# Side chains at the interface of a GIY-YIG minibinder

The target is a GIY-YIG domain-containing protein. Its binding site spans helices, strands and loops, mixing charged side chains with nonpolar patches. The binder is a 94-residue miniprotein with three helices.

Target sequence: MAKTQYHIYVIELRKKVFTENAKFRAANPQFNGVLECLYVGMTSKTPKERFLQHKTGYRNAKGYKLSSNIVEKYGSYLRPSLYNHIKPLATRAEALKMEKALALQLRKKRYAVWFN

Starting binder sequence: GDEEELADEEEDDAKLEALAAKGEVTPEQKRERLRIVLAYLRRRERRLKRKLRRARRRHRRNPSEETAQAVEAARLNLIYQREAIEDVEEELAQ

A model of the two together, with the target as the first chain:
Amino acid sequence: MAKTQYHIYVIELRKKVFTENAKFRAANPQFNGVLECLYVGMTSKTPKERFLQHKTGYRNAKGYKLSSNIVEKYGSYLRPSLYNHIKPLATRAEALKMEKALALQLRKKRYAVWFN
Amino acid sequence: GDEEELADEEEDDAKLEALAAKGEVTPEQKRERLRIVLAYLRRRERRLKRKLRRARRRHRRNPSEETAQAVEAARLNLIYQREAIEDVEEELAQ
Repeated sequence: MAKTQYHIYVIELRKKVFTENAKFRAANPQFNGVLECLYVGMTSKTPKERFLQHKTGYRNAKGYKLSSNIVEKYGSYLRPSLYNHIKPLATRAEALKMEKALALQLRKKRYAVWFN
Repeated sequence: GDEEELADEEEDDAKLEALAAKGEVTPEQKRERLRIVLAYLRRRERRLKRKLRRARRRHRRNPSEETAQAVEAARLNLIYQREAIEDVEEELAQ
């Protein structure tokens, strides 16, 4: 049985995502234009590998797209300061909970955030 | 390295987050944050240039699918980095 670790990560998005993407804008009524636009995700790969998967529109062997259209179009760079304090998690369920918790915490701070 | 950059980002993030919660960020404070971000992006750009040079050298010495993929990954990372720098420079010029 493979020993899998799940990493939480944060990618900065180009600010134009807020003006160009209505769903992103609607999900972030708390955004006041001061801070950045972010994507929060989780991965069993490294955050650096996952960033490139997003930017290149990664599809698995069956042809399913396993990358975010928002990160592909708007992803700029990783923000390690916002996630380096989070240790890798042992299960996918824990990672999904942490992904959501971090995303909501960042929204409370007035970042605009996208997550699954 | 990454730890030093992490400490700089954390201090700046905390300061700006507190001001943003109160709605009190001035245009000059926002510009100062952009200058800090730009400095970080410029340091990262230099590291990515070195990584690309090393990846190209390894591929020339040992041509393979793996070393070719490493070159392409390093090339793409540098392109995305320069786009980020351009975005910040444009915002500073406003």

Nothing here is measured in a laboratory: the structures are predicted, and each effect is judged by a computed score for the interface. Each variant is made from the running best and compared with it, and all changes are to the binder.

## The start of helix 1 and the surface around target Y77

Q: Binder L6, early in helix 1, rests against target P80, S81 and N84. What does L6->E do?

A: The calculation disfavors it, so leucine stays. Glutamate makes a hydrogen bond to target N84 but gives up the packing, and binder E91 loses its salt bridge to target K15. An exposed hydrogen bond is probably a poor exchange for nonpolar contact with a proline ring.

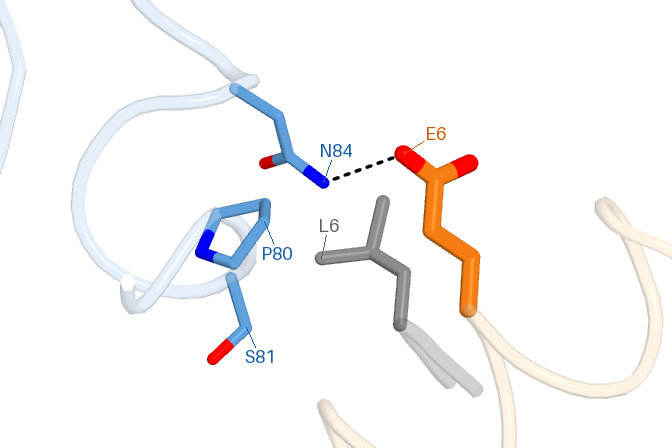
L6->E beside target P80, S81 and N84, with the old side chain in gray, the new one in orange and target residues in blue. Each close-up shows one of several predicted models, with close polar atoms joined by dashes; the text goes by what most predictions agree on, which may be fewer bonds.

Q: In helix 2, binder V37 only grazes target Y77. How does V37->K compare?

A: This variant is a better predicted binder and becomes the running best. The lysine forms salt bridges with target E12 and E36. Reaching these carboxylates with a long, positive side chain appears to outweigh any repulsion from nearby target R79.

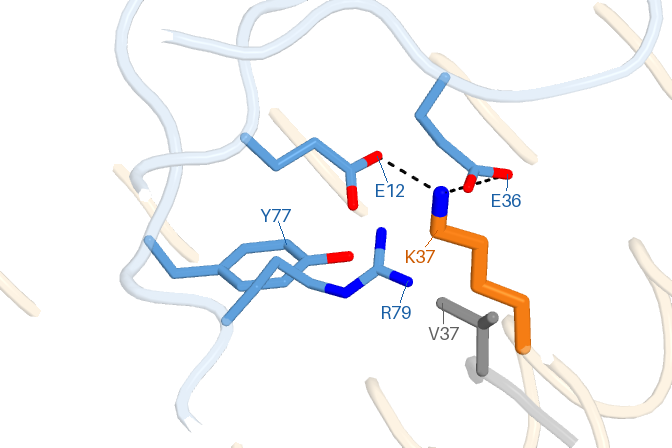
V37->K with target E12, E36, Y77 and R79.

Q: Binder A84, in helix 3, sits against target Y77. What follows from A84->G?

A: The change is expected to reduce affinity, and alanine is kept. Glycine makes only marginal contact with the tyrosine. Removing the methyl group likely costs a close fit against the ring, and glycine's flexibility may also loosen the helix.

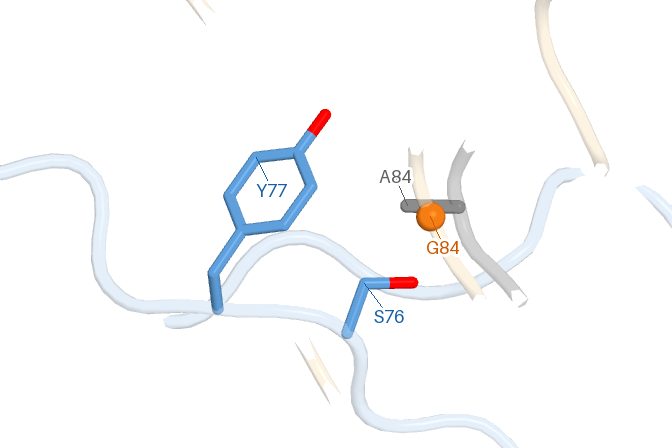
A84->G next to target S76 and Y77.

Q: Binder K37 pairs with target E12 and E36, while binder R44, further along helix 2, brushes target Y77. What happens with K37->E and R44->A together?

A: The variant is far inferior by the score and is set aside. The model cannot place it on the target with confidence, so its contacts are unknown. A negative charge facing two target glutamates is a plausible cause, although the two changes cannot be separated here.

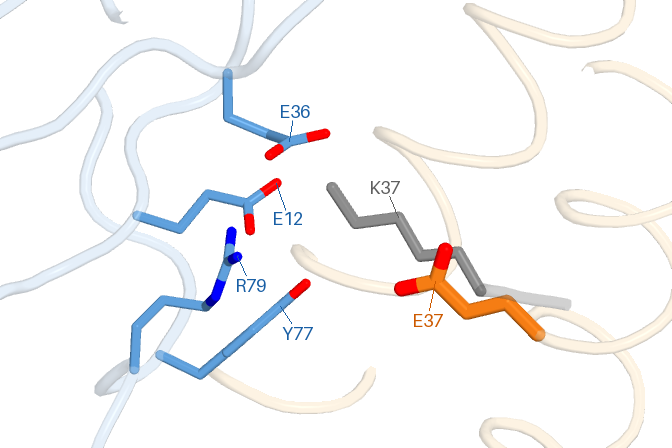
K37->E with target E12, E36, Y77 and R79, the variant superimposed on the earlier design's pose.

Q: In the running best, binder L6 lies against target P80 and S81. What is the effect of L6->F?

A: Predicted binding is about the same, so leucine remains. Phenylalanine keeps the contact with target P80, though not with S81. Taken with the glutamate variant, this suggests that covering the proline matters more than the exact shape of the nonpolar group.

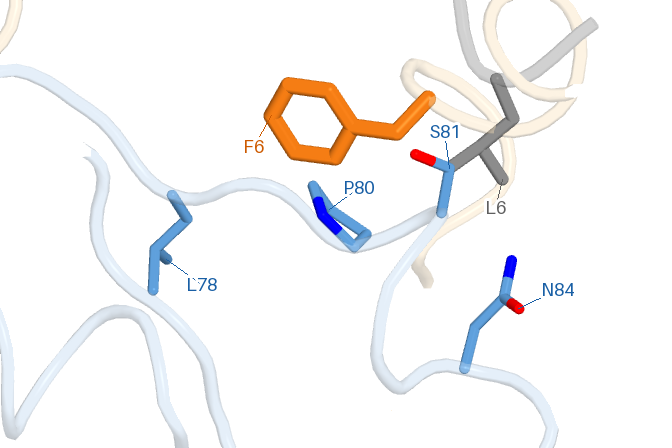
L6->F near target L78, P80, S81 and N84.

## Helix 3 and the target loop around L35

Q: Binder Y80, in helix 3, leans on F51 and K55 in a target helix. How does Y80->L fare?

A: The calculation favors it, and leucine is carried forward. It contacts the same two target residues. Elsewhere, binder R44 settles against target Y77, while binder L6 and E10 lose their packing with target P80 and S81, respectively. A compact nonpolar group may let the helices seat better, though the local contacts alone do not explain the gain.

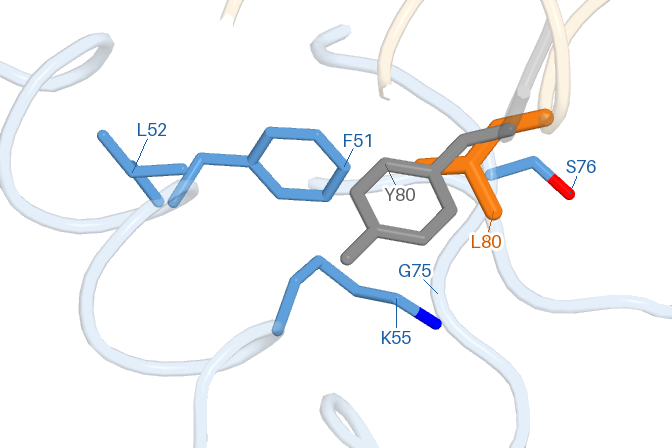
Y80->L among target F51, L52, K55, G75 and S76.

Q: Binder R33, in helix 2, touches target L35 and pairs with target E36, close to target R79. Binder D87, in helix 3, forms a salt bridge with target R14. What comes of combining R33->W and D87->E?

A: The result is a poorer predicted binder, and neither change is kept. Tryptophan lies across target V34, L35 and E36. Glutamate contacts target R14 and K15 and hydrogen-bonds to the backbone of target K15 and K16. Both original salt bridges are gone, which may explain the decline, but neither change can be blamed alone.

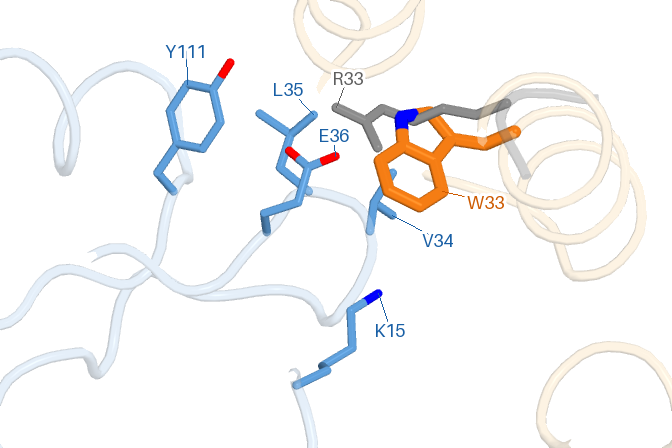
R33->W with target K15, V34, L35, E36 and Y111.

Q: Binder L16, in helix 1, makes glancing contact with target L35 and R79. What does L16->Y do?

A: The score hardly moves, and the running best keeps leucine. Tyrosine only skims target L35, although binder L6 and E10 regain some packing around target S81. The larger ring seems to find little extra surface to cover.

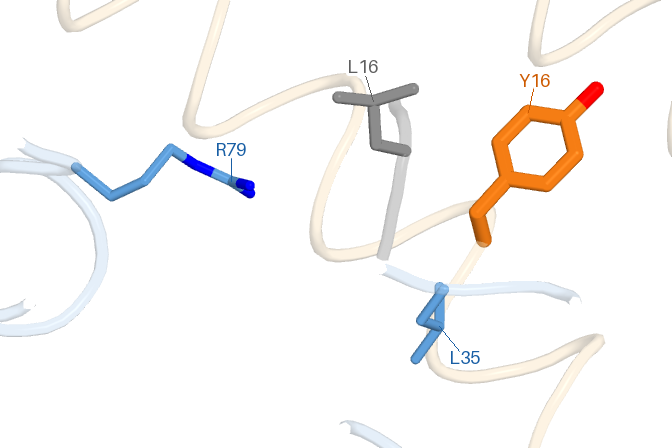
L16->Y beside target L35 and R79.

## The target-facing side of helix 2

Q: Binder K37 lies along target E36 and forms salt bridges with both it and target E12. How does K37->L compare?

A: It is computed to be highly unfavorable, so lysine stays. No reliable bound arrangement emerges from the prediction. Leucine cannot pair with carboxylates, and since valine also ranks below lysine, positive charge is probably what this position needs.

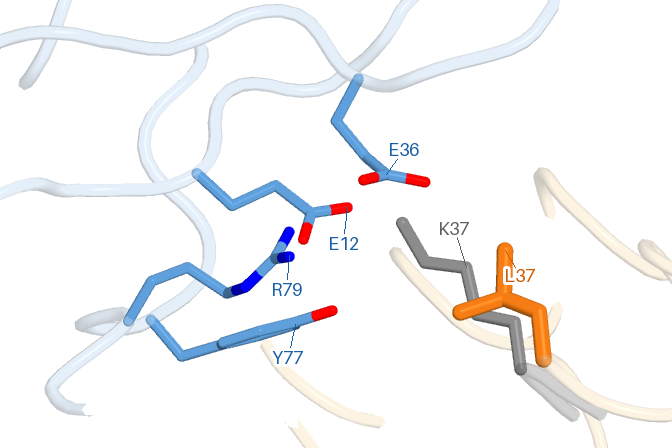
K37->L with target E12, E36, Y77 and R79, the variant overlaid on the earlier design's pose.

Q: Binder K30 donates a hydrogen bond to the backbone of target G33. What is the result of K30->E?

A: The change is expected to reduce affinity sharply and is dropped. Glutamate has no stable contact with the target. Further away, binder R44 loses its packing with target Y77, and binder E83 loses a salt bridge to target R14. A carboxylate cannot donate a hydrogen bond to a backbone carbonyl, and losing that link may unsettle the wider interface.

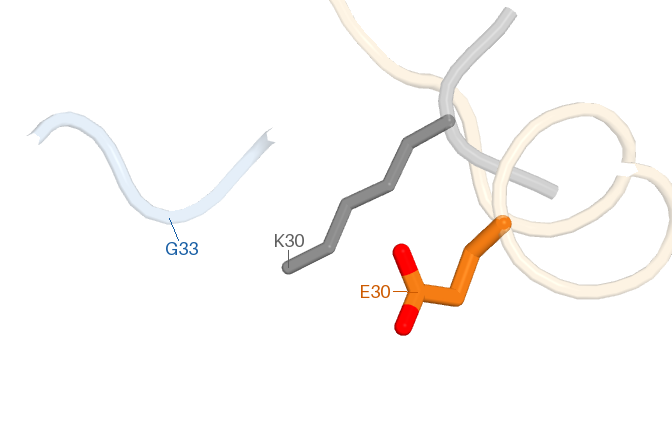
K30->E near target G33.

## Helix 3 along target K55 and R14

Q: Binder L76 lightly touches target L52 and K55. What happens with L76->V?

A: The variant is inferior by the score, and leucine is retained. Valine makes no consistent contact with the target. Its shorter reach may be responsible, as may the lower helix propensity of a beta-branched residue.

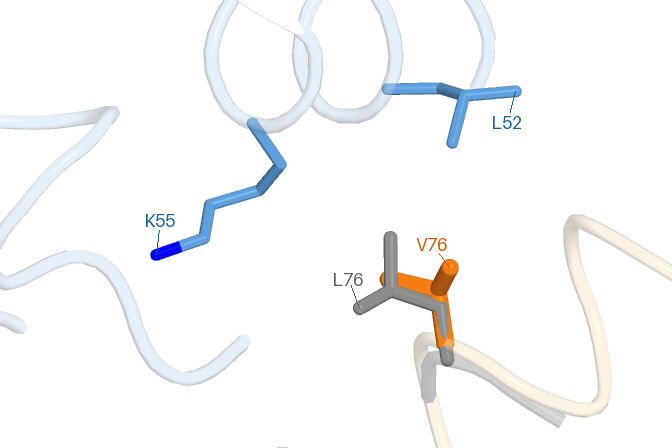
L76->V with target L52 and K55.

Q: Binder L80 rests on target F51 and K55, and binder A84 now just reaches target S76 and Y77. How do L80->Y and A84->D fare together?

A: They give a much poorer predicted binder, and both are discarded. The binder shifts, leaving the tyrosine against target R14 and the aspartate in faint contact with target K15. Salt bridges from binder R33 to target E36 and from binder K37 to target E12 disappear. Tyrosine already ranks below leucine here, and a charge beside the target Y77 ring may add to the cost, but the aspartate is not tested alone.

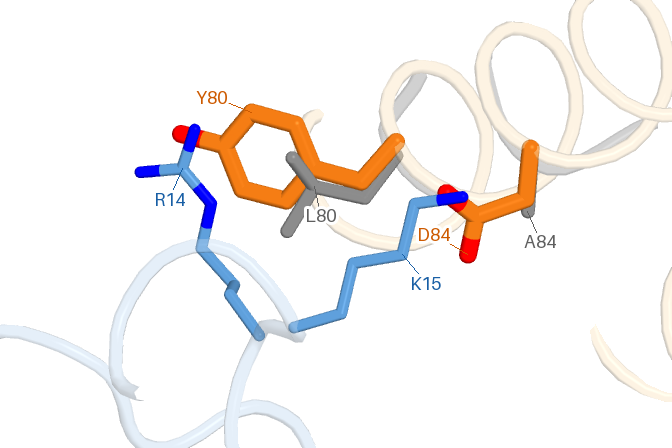
L80->Y and A84->D with target R14 and K15, the old binder superimposed on the new pose.

Q: Binder D87 pairs with the positive side chain of target R14. What is the effect of D87->A?

A: The calculation strongly disfavors it, so aspartate stays. Alanine scarcely reaches the arginine, and binder E83 loses its own salt bridge to that residue too. The two acids, a helical turn apart, likely work together to hold target R14.

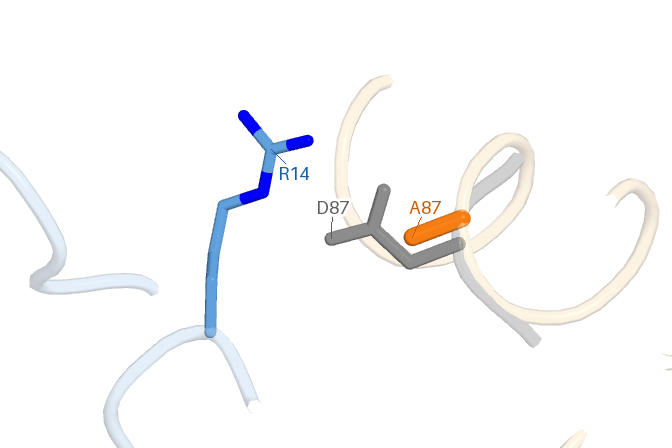
D87->A beside target R14.

Q: Binder L80 sits against target F51 and K55. What does L80->Q do?

A: This variant is far inferior by the score, and leucine remains. Glutamine keeps the contact with target K55 but loses target F51. Both leucine and tyrosine can pack against that aromatic ring, so a polar amide is probably a poor match for it.

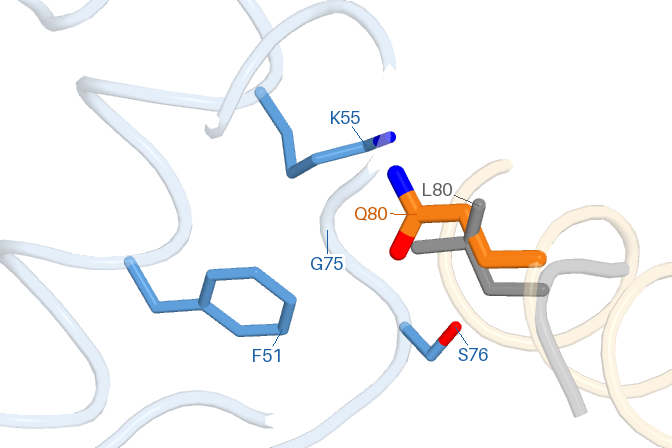
L80->Q with target F51, K55, G75 and S76.

## The middle of helix 1

Q: Binder D13 forms a salt bridge with target R79, and both touches and hydrogen-bonds to target S81. Binder L19 has no regular partner on the target. What follows from D13->A with L19->M?

A: The pair is expected to enhance affinity, and both changes enter the running best. Alanine only grazes target S81, and methionine makes no lasting contact. Binder E17 gains a hydrogen bond to target S81 while losing its salt bridge to target K109, and binder K30 now packs against target V34. A small residue at position 13 may let the helix settle differently, but the contacts give no clear explanation, and neither change can take sole credit.

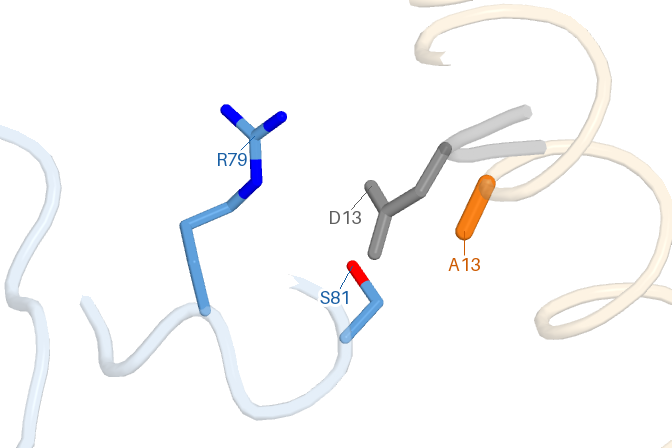
D13->A near target R79 and S81.

Q: Binder A13 is in slight contact with target S81. How does A13->Q compare?

A: It is computed to be unfavorable, so alanine is kept. Glutamine hydrogen-bonds to target S81 and lies against target L82, but the binder shifts. Binder E17 loses its contacts with those same residues, and binder K30 leaves target V34. The longer side chain seems to compete with a neighbor for the same surface.

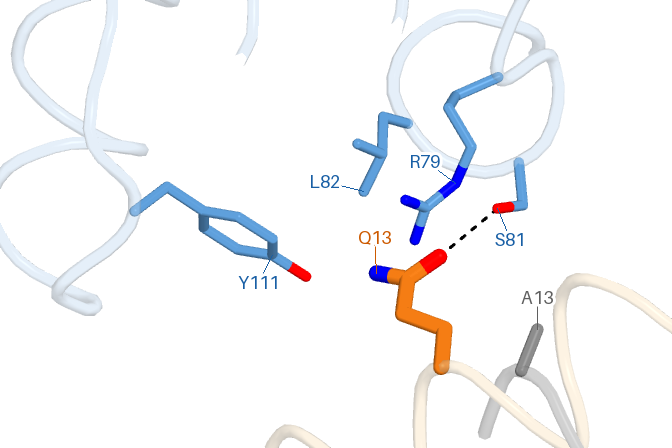
A13->Q with target R79, S81, L82 and Y111, the old binder overlaid on the new pose.

Q: Binder D12 makes no sustained contact with the target. What is the result of D12->F?

A: The variant is superior by the score and becomes the running best. Phenylalanine packs against target E36 and R79 as the binder shifts. Binder L6 gains contact with target P80, S81 and N84, while binder E17 lets go of target S81 and L82, and binder K30 of target V34. The ring probably covers the nonpolar stems of the two charged side chains, and removing an acid near target E36 may help as well.

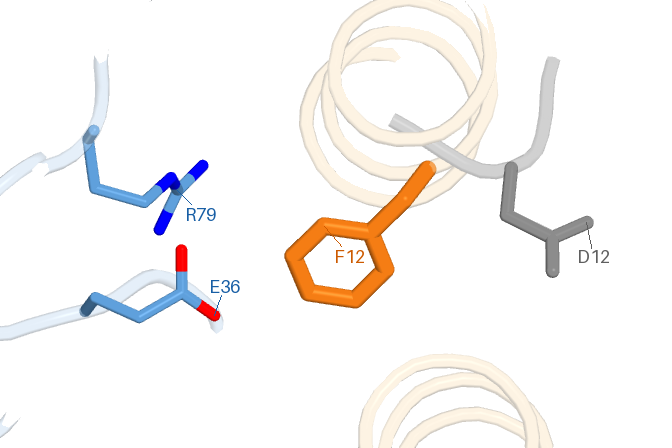
D12->F beside target E36 and R79.

## The whole interface

The best design overall carries D12->F, D13->A, L19->M, V37->K and Y80->L. It is a far better predicted binder than the starting design, and its interface is modelled with confidence.

Final binder sequence: GDEEELADEEEFAAKLEAMAAKGEVTPEQKRERLRIKLAYLRRRERRLKRKLRRARRRHRRNPSEETAQAVEAARLNLILQREAIEDVEEELAQ

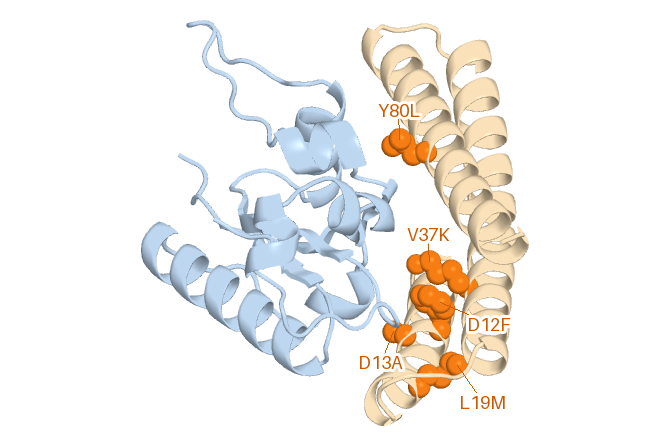
The final complex, with the target in pale blue, the binder in pale orange and side chains that differ from the start as orange spheres.

The predictions favor a binder that matches the target's charges in two places: lysine at position 37 for target E12 and E36, and aspartate at 87, supported by binder E83, for target R14. They also strongly prefer lysine to glutamate at binder position 30, although its backbone hydrogen bond is not seen in the final pose.

Around these charges, the calculation favors nonpolar side chains of suitable size. That means leucine at binder position 80 against target F51 and K55, phenylalanine at 12 against target E36 and R79, and leucine or phenylalanine at 6 over target P80. Leucine is preferred to valine at binder position 76, and alanine is the best of the residues tried at 13 and 84.

The changes to avoid, by these predictions, are removing the charge at binder position 37 or 87, reversing it at 30, placing glutamate at 6 or glutamine at 80, and trimming 84 to glycine. Extra hydrogen bonds are not favored where they come at the expense of existing packing or salt bridges.